The target is an anti-sigma-factor antagonist from Desulfonatronovibrionaceae, or possibly one domain of it. The site combines a strand near its N-terminus, the neighboring helix and nearby loops.

Target sequence: MQGEENQLVLKIDQNIVSANAKEIKEKLKESIPQESGTLVVDLGQVDQVDSIGVGVLIATFNSLKKEGKGFKLVNVDDNLYNLFQVMRLNKHFEIEGKN

The starting binder is a 121-residue nanobody: DVQLVESGGGLVQAGGSLRLSCAASGFTFSSYYTYWGRQAPGKGREWVSGINPGGYLTAYASSVKGRFTISRDNAKNTLYLQMNNLKPEDTALYYCARRLKMRLGSTDGYWGQGTQVTVSS

Predicted complex (target, then binder):
């Protein structure tokens, strides 16, 4: 009823790969809700996520889970969506494709 | 000296769109979280959407999710709210506000005079 339905949306404007993992980690860290809620990560401008990038996403999910907070990926293109399913990320958190 | 001046309101039919602007002056705009709130007749203030100083972290009330988009242009000291698929219940005085920290659902902070949005059915 109160603010539980509010969403915090982080839009990533670059691929999530080893070369920029530190910058992406810092943005994700800033994006952790201070109160209960869900972090939504918008991957609409992201074409590639390497194994380091997947690790960054999983680490963020684990941090949020420890505090009872939600984690969700949206606007994921078909190639990334298939990759994430093969890696079974969809068993951990919600992943939505592009409309 | 701090000023937040809202504009872009008006009368629009249900299903229509409007783009609100908030011109900021008298403070370092790029250092502040900013948000839109609204107040319908006879109701309290409702937090609508917020955005971090860098413009990449945004937050939305569930009532506007998927229909409204907040953005900012730090070079122009301007905050924006793109409102699509407007509904009669969106009818309200819309105001922008600043604060040092992101607070989901909070209407505390310094705010402007507002711009009226009226959505006819």
């Amino acid at each position: 009823m109160q603010g539980e339905e509010n969403q915090l949306v982080l839009k990533i404007d670059q691929n999530i790969v080893s070369a920029n993992a530190k910058e992406i980690k810092e943005k994700l860290k800033e994006s952790i809700p201070q109160e209960s809620g869900t972090l939504v990560v918008d991957l609409g401008q992201v074409d590639q996520v390497d194994s380091i990038g997947v690790g960054v996403l999983i680490a963020t999910f684990n941090s949020l889970k420890k505090e009872g907070k939600g984690f969700k990926l949206v606007n994921v293109d078909d190639n990334l969506y298939n990759l994430f399913q093969v890696m079974r990320l969809n068993k951990h958190f919600e992943i939505e494709g592009k409309n | 000296d701090v000023q937040l001046v809202e504009s872009g309101g008006g009368l629009v039919q249900a299903g229509g769109s409007l783009r609100l602007s908030c011109a900021a002056s008298g403070f370092t705009f790029s250092s502040y979280y900013t948000y839109w709130g609204r107040q319908a007749p006879g109701k309290g203030r409702e937090w609508v959407s917020g955005i971090n100083p860098g413009g990449y972290l945004t937050a939305y009330a569930s009532s506007v999710k998927g229909r409204f988009t907040i953005s900012r242009d730090n070079a122009k000291n301007t905050l924006y709210l793109q409102m699509n698929n407007l509904k009669p219940e969106d009818t309200a005085l819309y105001y922008c506000a600043r604060r040092l920290k992101m607070r989901l659902g909070s209407t505390d902070g310094y705010w402007g005079q507002g711009t009226q949005v009226t959505v006819s059915s």

Numbering runs sequentially along each chain, without an antibody scheme. All structures and binding outcomes here are computer predictions, not measurements.

At the start, the binder's CDR2 loop and adjoining framework lie along the target strand, with Tyr56, Thr58 and Tyr60 forming backbone hydrogen bonds to target Lys11, Val9 and Gln7, respectively. Each round mutates the parent sequence, meaning the best binder design so far.

Can Arg99Gly+Met102Phe be regarded as beneficial for engaging the target? Yes, the prediction is favorable. In CDR3, Met102 only grazes target Gln34, whereas Phe102 rests against target Leu8, a natural partner for a nonpolar ring. Position 99 has no lasting contact either way. The binder also shifts, bringing framework Arg45 and Trp47 into backbone hydrogen bonds with target Gln2. Neither mutation can take sole credit, and both enter the parent sequence.

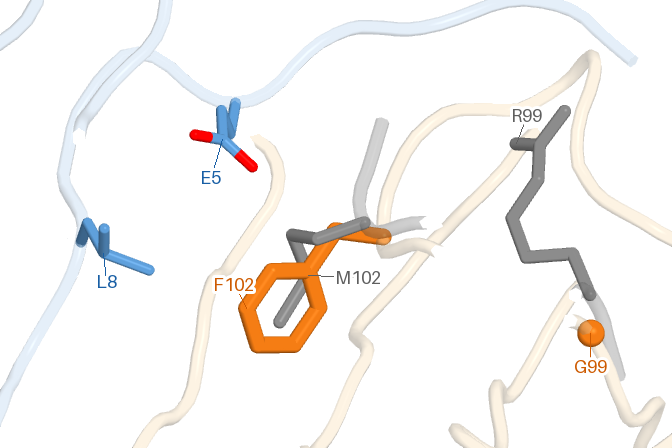
Met102Phe and Arg99Gly with target Glu5 and Leu8, showing old side chains in gray, new ones in orange and target residues in blue. Dashes in these pictures mark polar contacts in a single prediction; the text follows the consensus of the predictions, so the two can differ.

True or false: Thr58Asn+Leu104Glu would outperform the parent sequence. False, it is expected to underperform, and is dropped. Asn58 keeps the backbone bond to target Val9. In CDR3, however, Glu104 gives up leucine's packing against target Met1 and Gln2, and binder Tyr95 also loses Met1. A charge may suit that spot poorly, though Asn58 could share the blame.

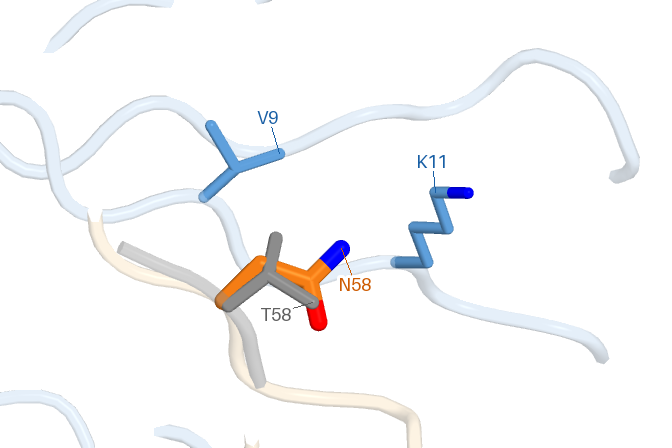
Thr58Asn with target Val9 and Lys11.

Does the Tyr56Asp variant bind less well than the parent sequence? Yes, far less well in the prediction, so Tyr56 stays. The tyrosine lies against target Leu10, Lys27 and Glu30 and hydrogen-bonds to Glu30. The variant cannot be placed reliably. Aspartate is probably too short to replace the ring, and its charge may repel Glu30.

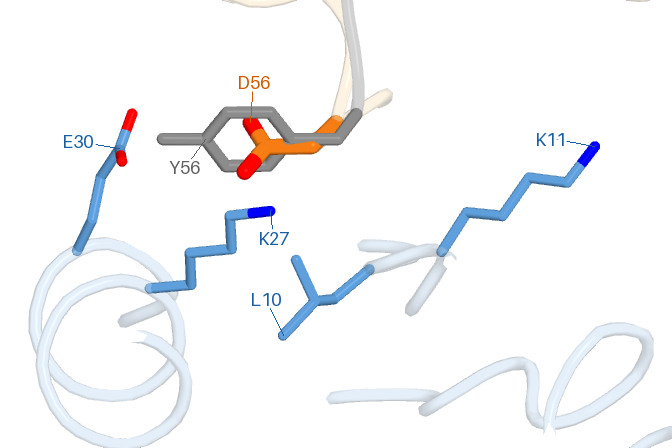
Tyr56Asp overlaid on the parent's pose, with target Leu10, Lys11, Lys27 and Glu30.

Does Tyr56Lys+Ala59Thr hold on to the target more tightly? Seemingly not; its modelled grip loosens sharply, and the pair is discarded. Lysine could in principle pair with target Glu30, but it lacks tyrosine's flat packing surface. Threonine adds bulk in CDR2 where Ala59 meets target Glu5. No dependable pose emerges, and the two effects cannot be separated here.

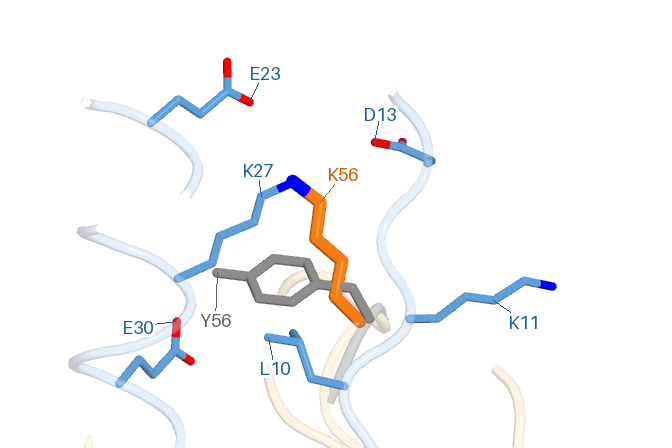
Tyr56Lys overlaid on the parent's pose, with target residues including Leu10, Lys27 and Glu30.

Is Phe102Tyr+Arg103His likely to harm binding? Yes, it is predicted to be very harmful, and the parent sequence stands. Tyrosine adds a polar hydroxyl to the ring that meets target Leu8, while histidine replaces an arginine that only brushes target Ile32, Pro33 and Gln34. Either might unsettle CDR3, but the variant's placement is too uncertain to tell.

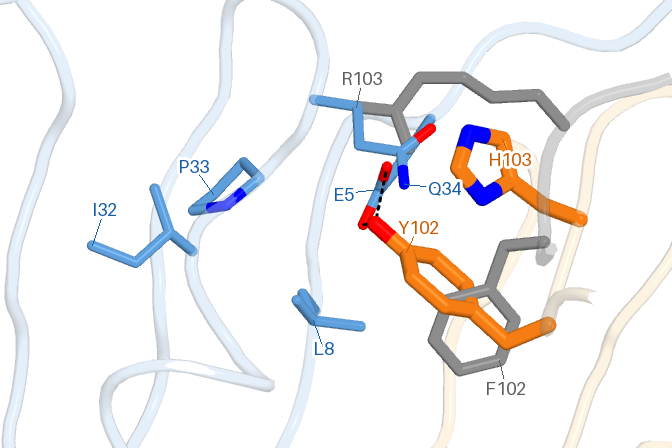
Phe102Tyr and Arg103His with target Glu5, Leu8, Ile32, Pro33 and Gln34.

Can Ala59His+Leu104Phe be counted as a benefit? No, it is computed to be strongly detrimental, and neither mutation is kept. In the parent, Ala59 sits against target Glu5, and Leu104 against target Met1 and Gln2. Both become larger, stiffer rings, and no convincing complex results. Crowding at either position is a plausible cause.

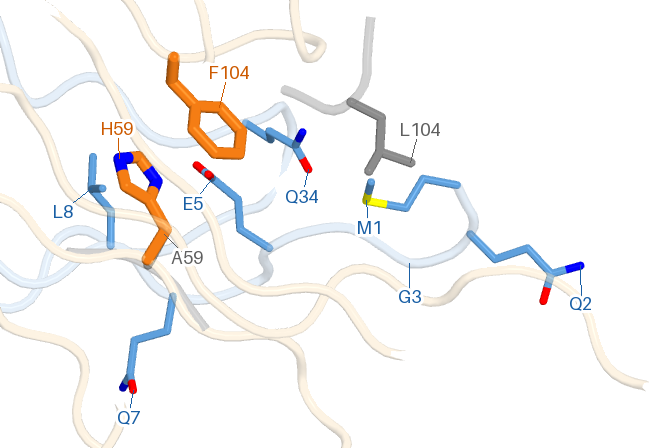
Ala59His and Leu104Phe overlaid on the parent's pose, with target residues including Met1, Gln2, Glu5 and Leu8.

True or false: Tyr33Arg+Tyr56Phe would beat the parent sequence at binding. False, it is predicted to fall far short, with no trustworthy pose, and is set aside. Phenylalanine keeps the ring at 56 but lacks the hydroxyl for bonding to target Glu30. That loss may matter, although placing a long, charged arginine in CDR1, where Tyr33 only skims Glu30, could also be responsible.

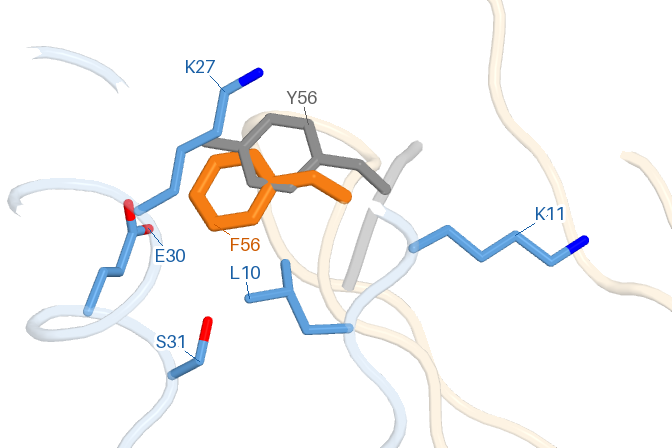
Tyr56Phe with target Leu10, Lys11, Lys27, Glu30 and Ser31.

Does Leu57Phe bind less well than the parent sequence? Yes, predicted binding is much weaker, so leucine remains. This CDR2 residue nestles between the target's strand and helix, touching Leu8, Leu10, Glu30 and Ser31. Phenylalanine is also hydrophobic, yet gives no reliable placement, which suggests that size and shape govern this niche.

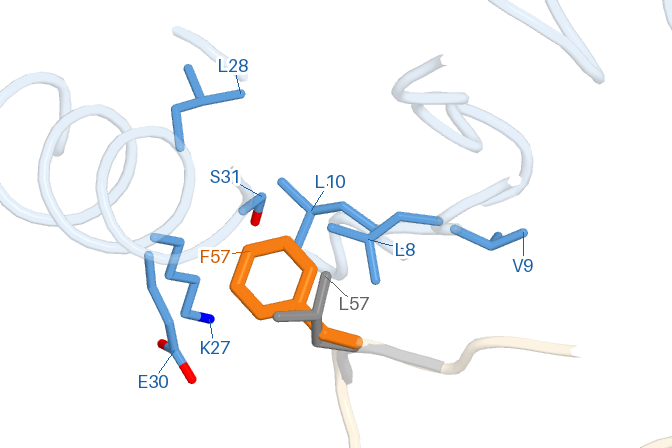
Leu57Phe overlaid on the parent's pose, with target residues including Leu8, Leu10, Glu30 and Ser31.

Does Thr58Met grip the target more tightly? Seemingly yes, according to the prediction. The backbone bond to target Val9 persists, and methionine now packs against that valine too. Its flexible, nonpolar side chain appears to cover the strand better than threonine does, even though binder Tyr95 loses touch with target Met1. Met58 joins the parent sequence.

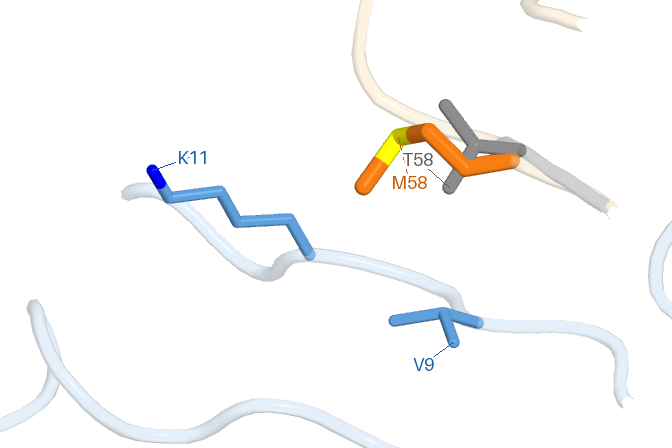
Thr58Met with target Val9 and Lys11.

Is Met58Thr+Gly105Arg likely to hurt binding? Yes, the expected harm is large, and the pair is rejected. Thr58 keeps the backbone pairing with target Val9 but trades methionine's packing for another hydrogen bond to that residue's backbone. In CDR3, neither glycine nor arginine at 105 touches the target steadily. Lost packing may contribute, but the contacts do not readily explain so large a drop.

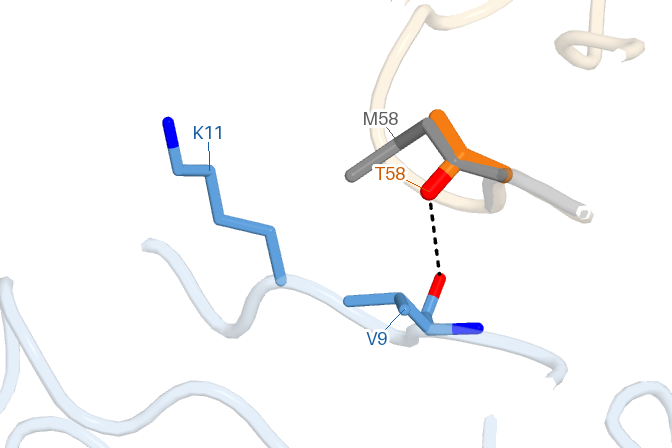
Met58Thr with target Val9 and Lys11.

Can Tyr56Val+Leu104Val be regarded as helpful? No, it is predicted to be highly detrimental, and the parent sequence is unchanged. The variant finds no clear binding position. Short, branched valines probably struggle to reach target Leu10 and Lys27 from position 56, or Met1 and Gln2 from 104, though their separate costs are unknown.

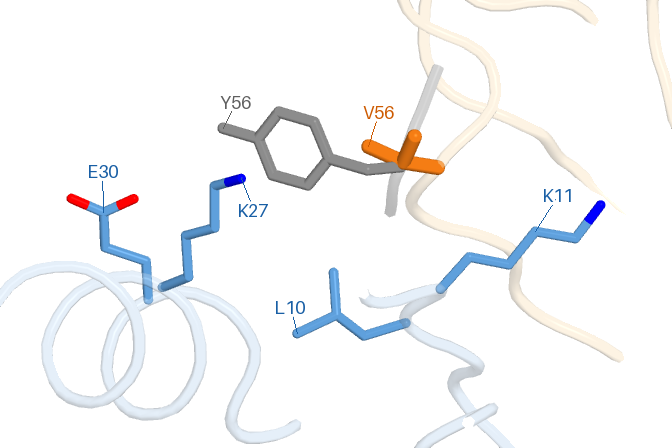
Tyr56Val with target Leu10, Lys11, Lys27 and Glu30.

True or false: Tyr35Thr+Gly105Glu would outperform the parent sequence. True, it is predicted to bind better, and both mutations are carried forward. Neither position 35 in CDR1 nor 105 in CDR3 has a stable target contact before or after, so contacts do not explain the gain. A smaller residue at 35 or a less flexible backbone at 105 might change how the loops settle.

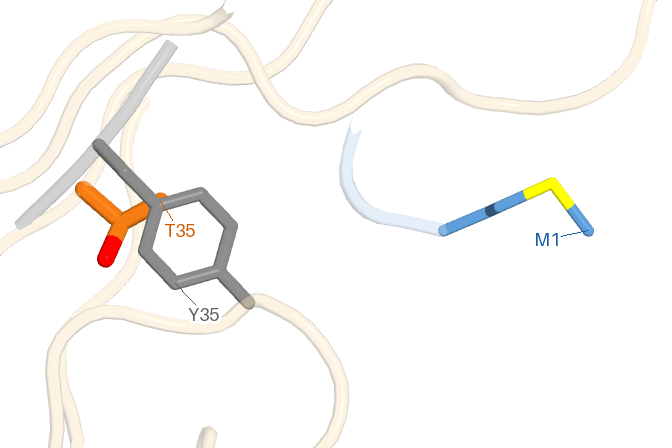
Tyr35Thr with target Met1.

Does Phe102Trp bind less well than the parent sequence? No, about as well in the prediction. Phe102 touches target Leu8 and Gln34, while tryptophan retains only Leu8. The pose shifts: binder Arg45 and Trp47 pick up target Met1, while Trp47 leaves target Asn6 and binder Ser62 leaves target Glu5. These changes may roughly cancel, and Phe102 is retained.

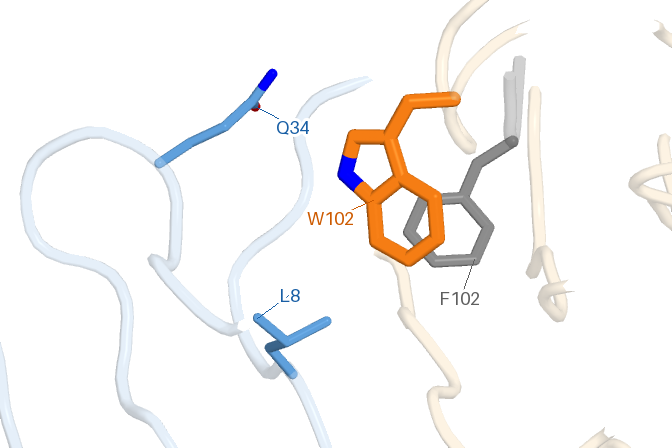
Phe102Trp with target Leu8 and Gln34.

Does Met58Thr alone hold the target more tightly? Seemingly not; its computed grip loosens, so Met58 stays. The backbone bond to target Val9 survives, but the packing against it disappears, as does the contact between binder Trp47 and target Asn6. This supports a role for nonpolar cover over Val9. The steeper fall with Met58Thr+Gly105Arg hints that arginine carries its own cost, although the parents differ.

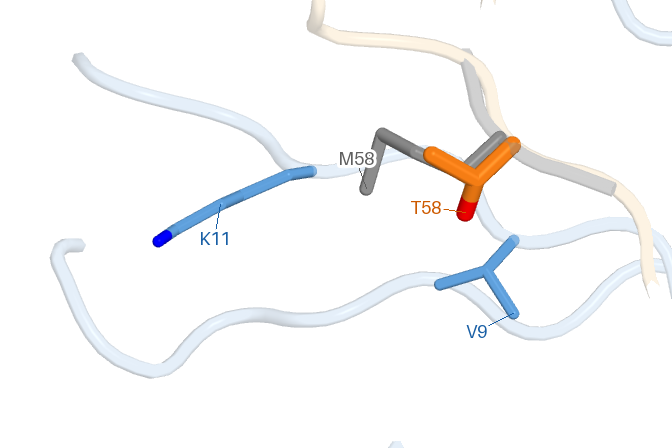
Met58Thr beside target Val9 and Lys11.

Is Ala59Thr likely to harm binding? No, it is predicted to be neutral, and is not adopted. Ala59 now only brushes target Gln7 and Leu8. Threonine packs against Leu8 and binder Tyr60 gains packing with Gln7, but binder Ser62 loses target Glu5. This tolerance points to lysine as the likelier problem in Tyr56Lys+Ala59Thr.

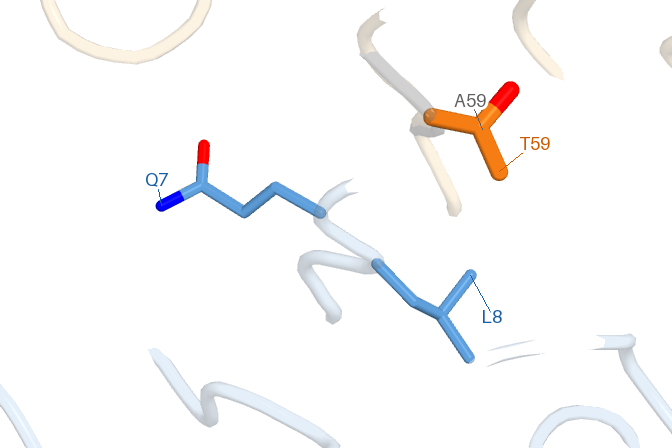
Ala59Thr with target Gln7 and Leu8.

Can Asn52Ala+Tyr56Met be considered beneficial? No, modelled binding suffers badly, and the pair is dropped. Both original CDR2 side chains hydrogen-bond to target Glu30, and neither replacement does. Met56 keeps the backbone bond to target Lys11 and packs there, but abandons Leu10, Lys27 and Glu30. Binder Leu57 loses Glu30 as well. Holding the strand apparently cannot make up for a weaker hold on the helix.

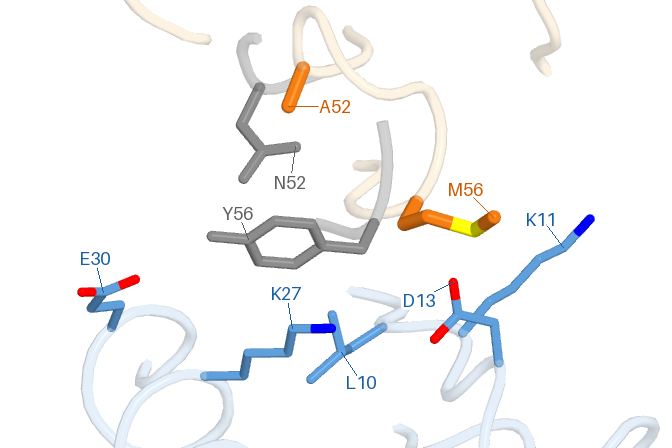
Asn52Ala and Tyr56Met with target Leu10, Lys11, Asp13, Lys27 and Glu30.

True or false: Tyr33Ala would bind better than the parent sequence. False, the two are predicted to roughly tie, so the parent is kept. Tyr33 makes only glancing contact with target Glu30, so alanine, with no steady contact, probably sacrifices little. Elsewhere, the backbone of binder Phe102 gains a hydrogen bond to target Gln34. Binder Glu105 gains one to target Asn6, but also approaches the like charge of target Glu35.

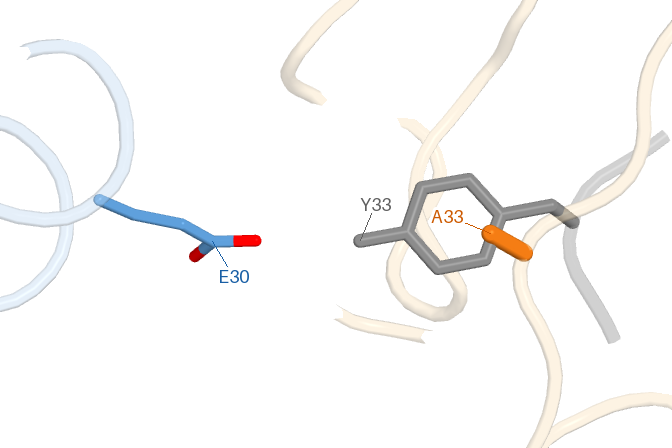
Tyr33Ala with target Glu30.

The best design overall carries Tyr35Thr+Thr58Met+Arg99Gly+Met102Phe+Gly105Glu. It is predicted to bind far better than the starting nanobody, with moderate confidence in the modelled interface.

Final sequence: DVQLVESGGGLVQAGGSLRLSCAASGFTFSSYYTTWGRQAPGKGREWVSGINPGGYLMAYASSVKGRFTISRDNAKNTLYLQMNNLKPEDTALYYCARGLKFRLESTDGYWGQGTQVTVSS

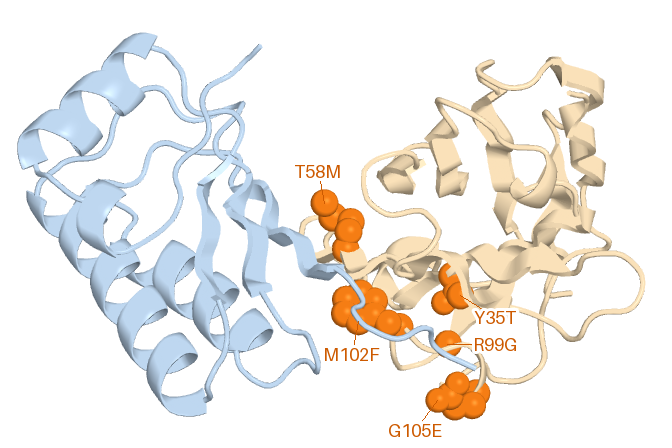
The whole final complex, with the target in pale blue, the binder in pale orange and side chains that differ from the start as orange spheres.

The predictions favor a binder that holds the target's strand and helix together. Along the strand, binder positions 56, 58 and 60 pair with the backbone of target Lys11, Val9 and Gln7, and methionine at 58 does better than threonine, probably by covering Val9. Toward the helix, they favor Tyr56, with a ring for packing and a hydroxyl for target Glu30, and a leucine-sized side chain at 57. Binder Asn52 also bonds to Glu30, though it is never tested alone.

Around this core, phenylalanine or tryptophan at binder position 102 suits target Leu8, while framework Trp47, Ser62 and Lys65 meet the target's N-terminal stretch. Gly99, Thr35 and Glu105 belong to favorable pairs, but their individual value is unknown. Position 33 tolerates alanine, and 59 tolerates threonine.

The predictions argue against replacing Tyr56, putting a bulky ring at 57 or returning to a short polar residue at 58. Changes to Leu104, and arginine at 105, also deserve caution, although that evidence comes only from paired mutations.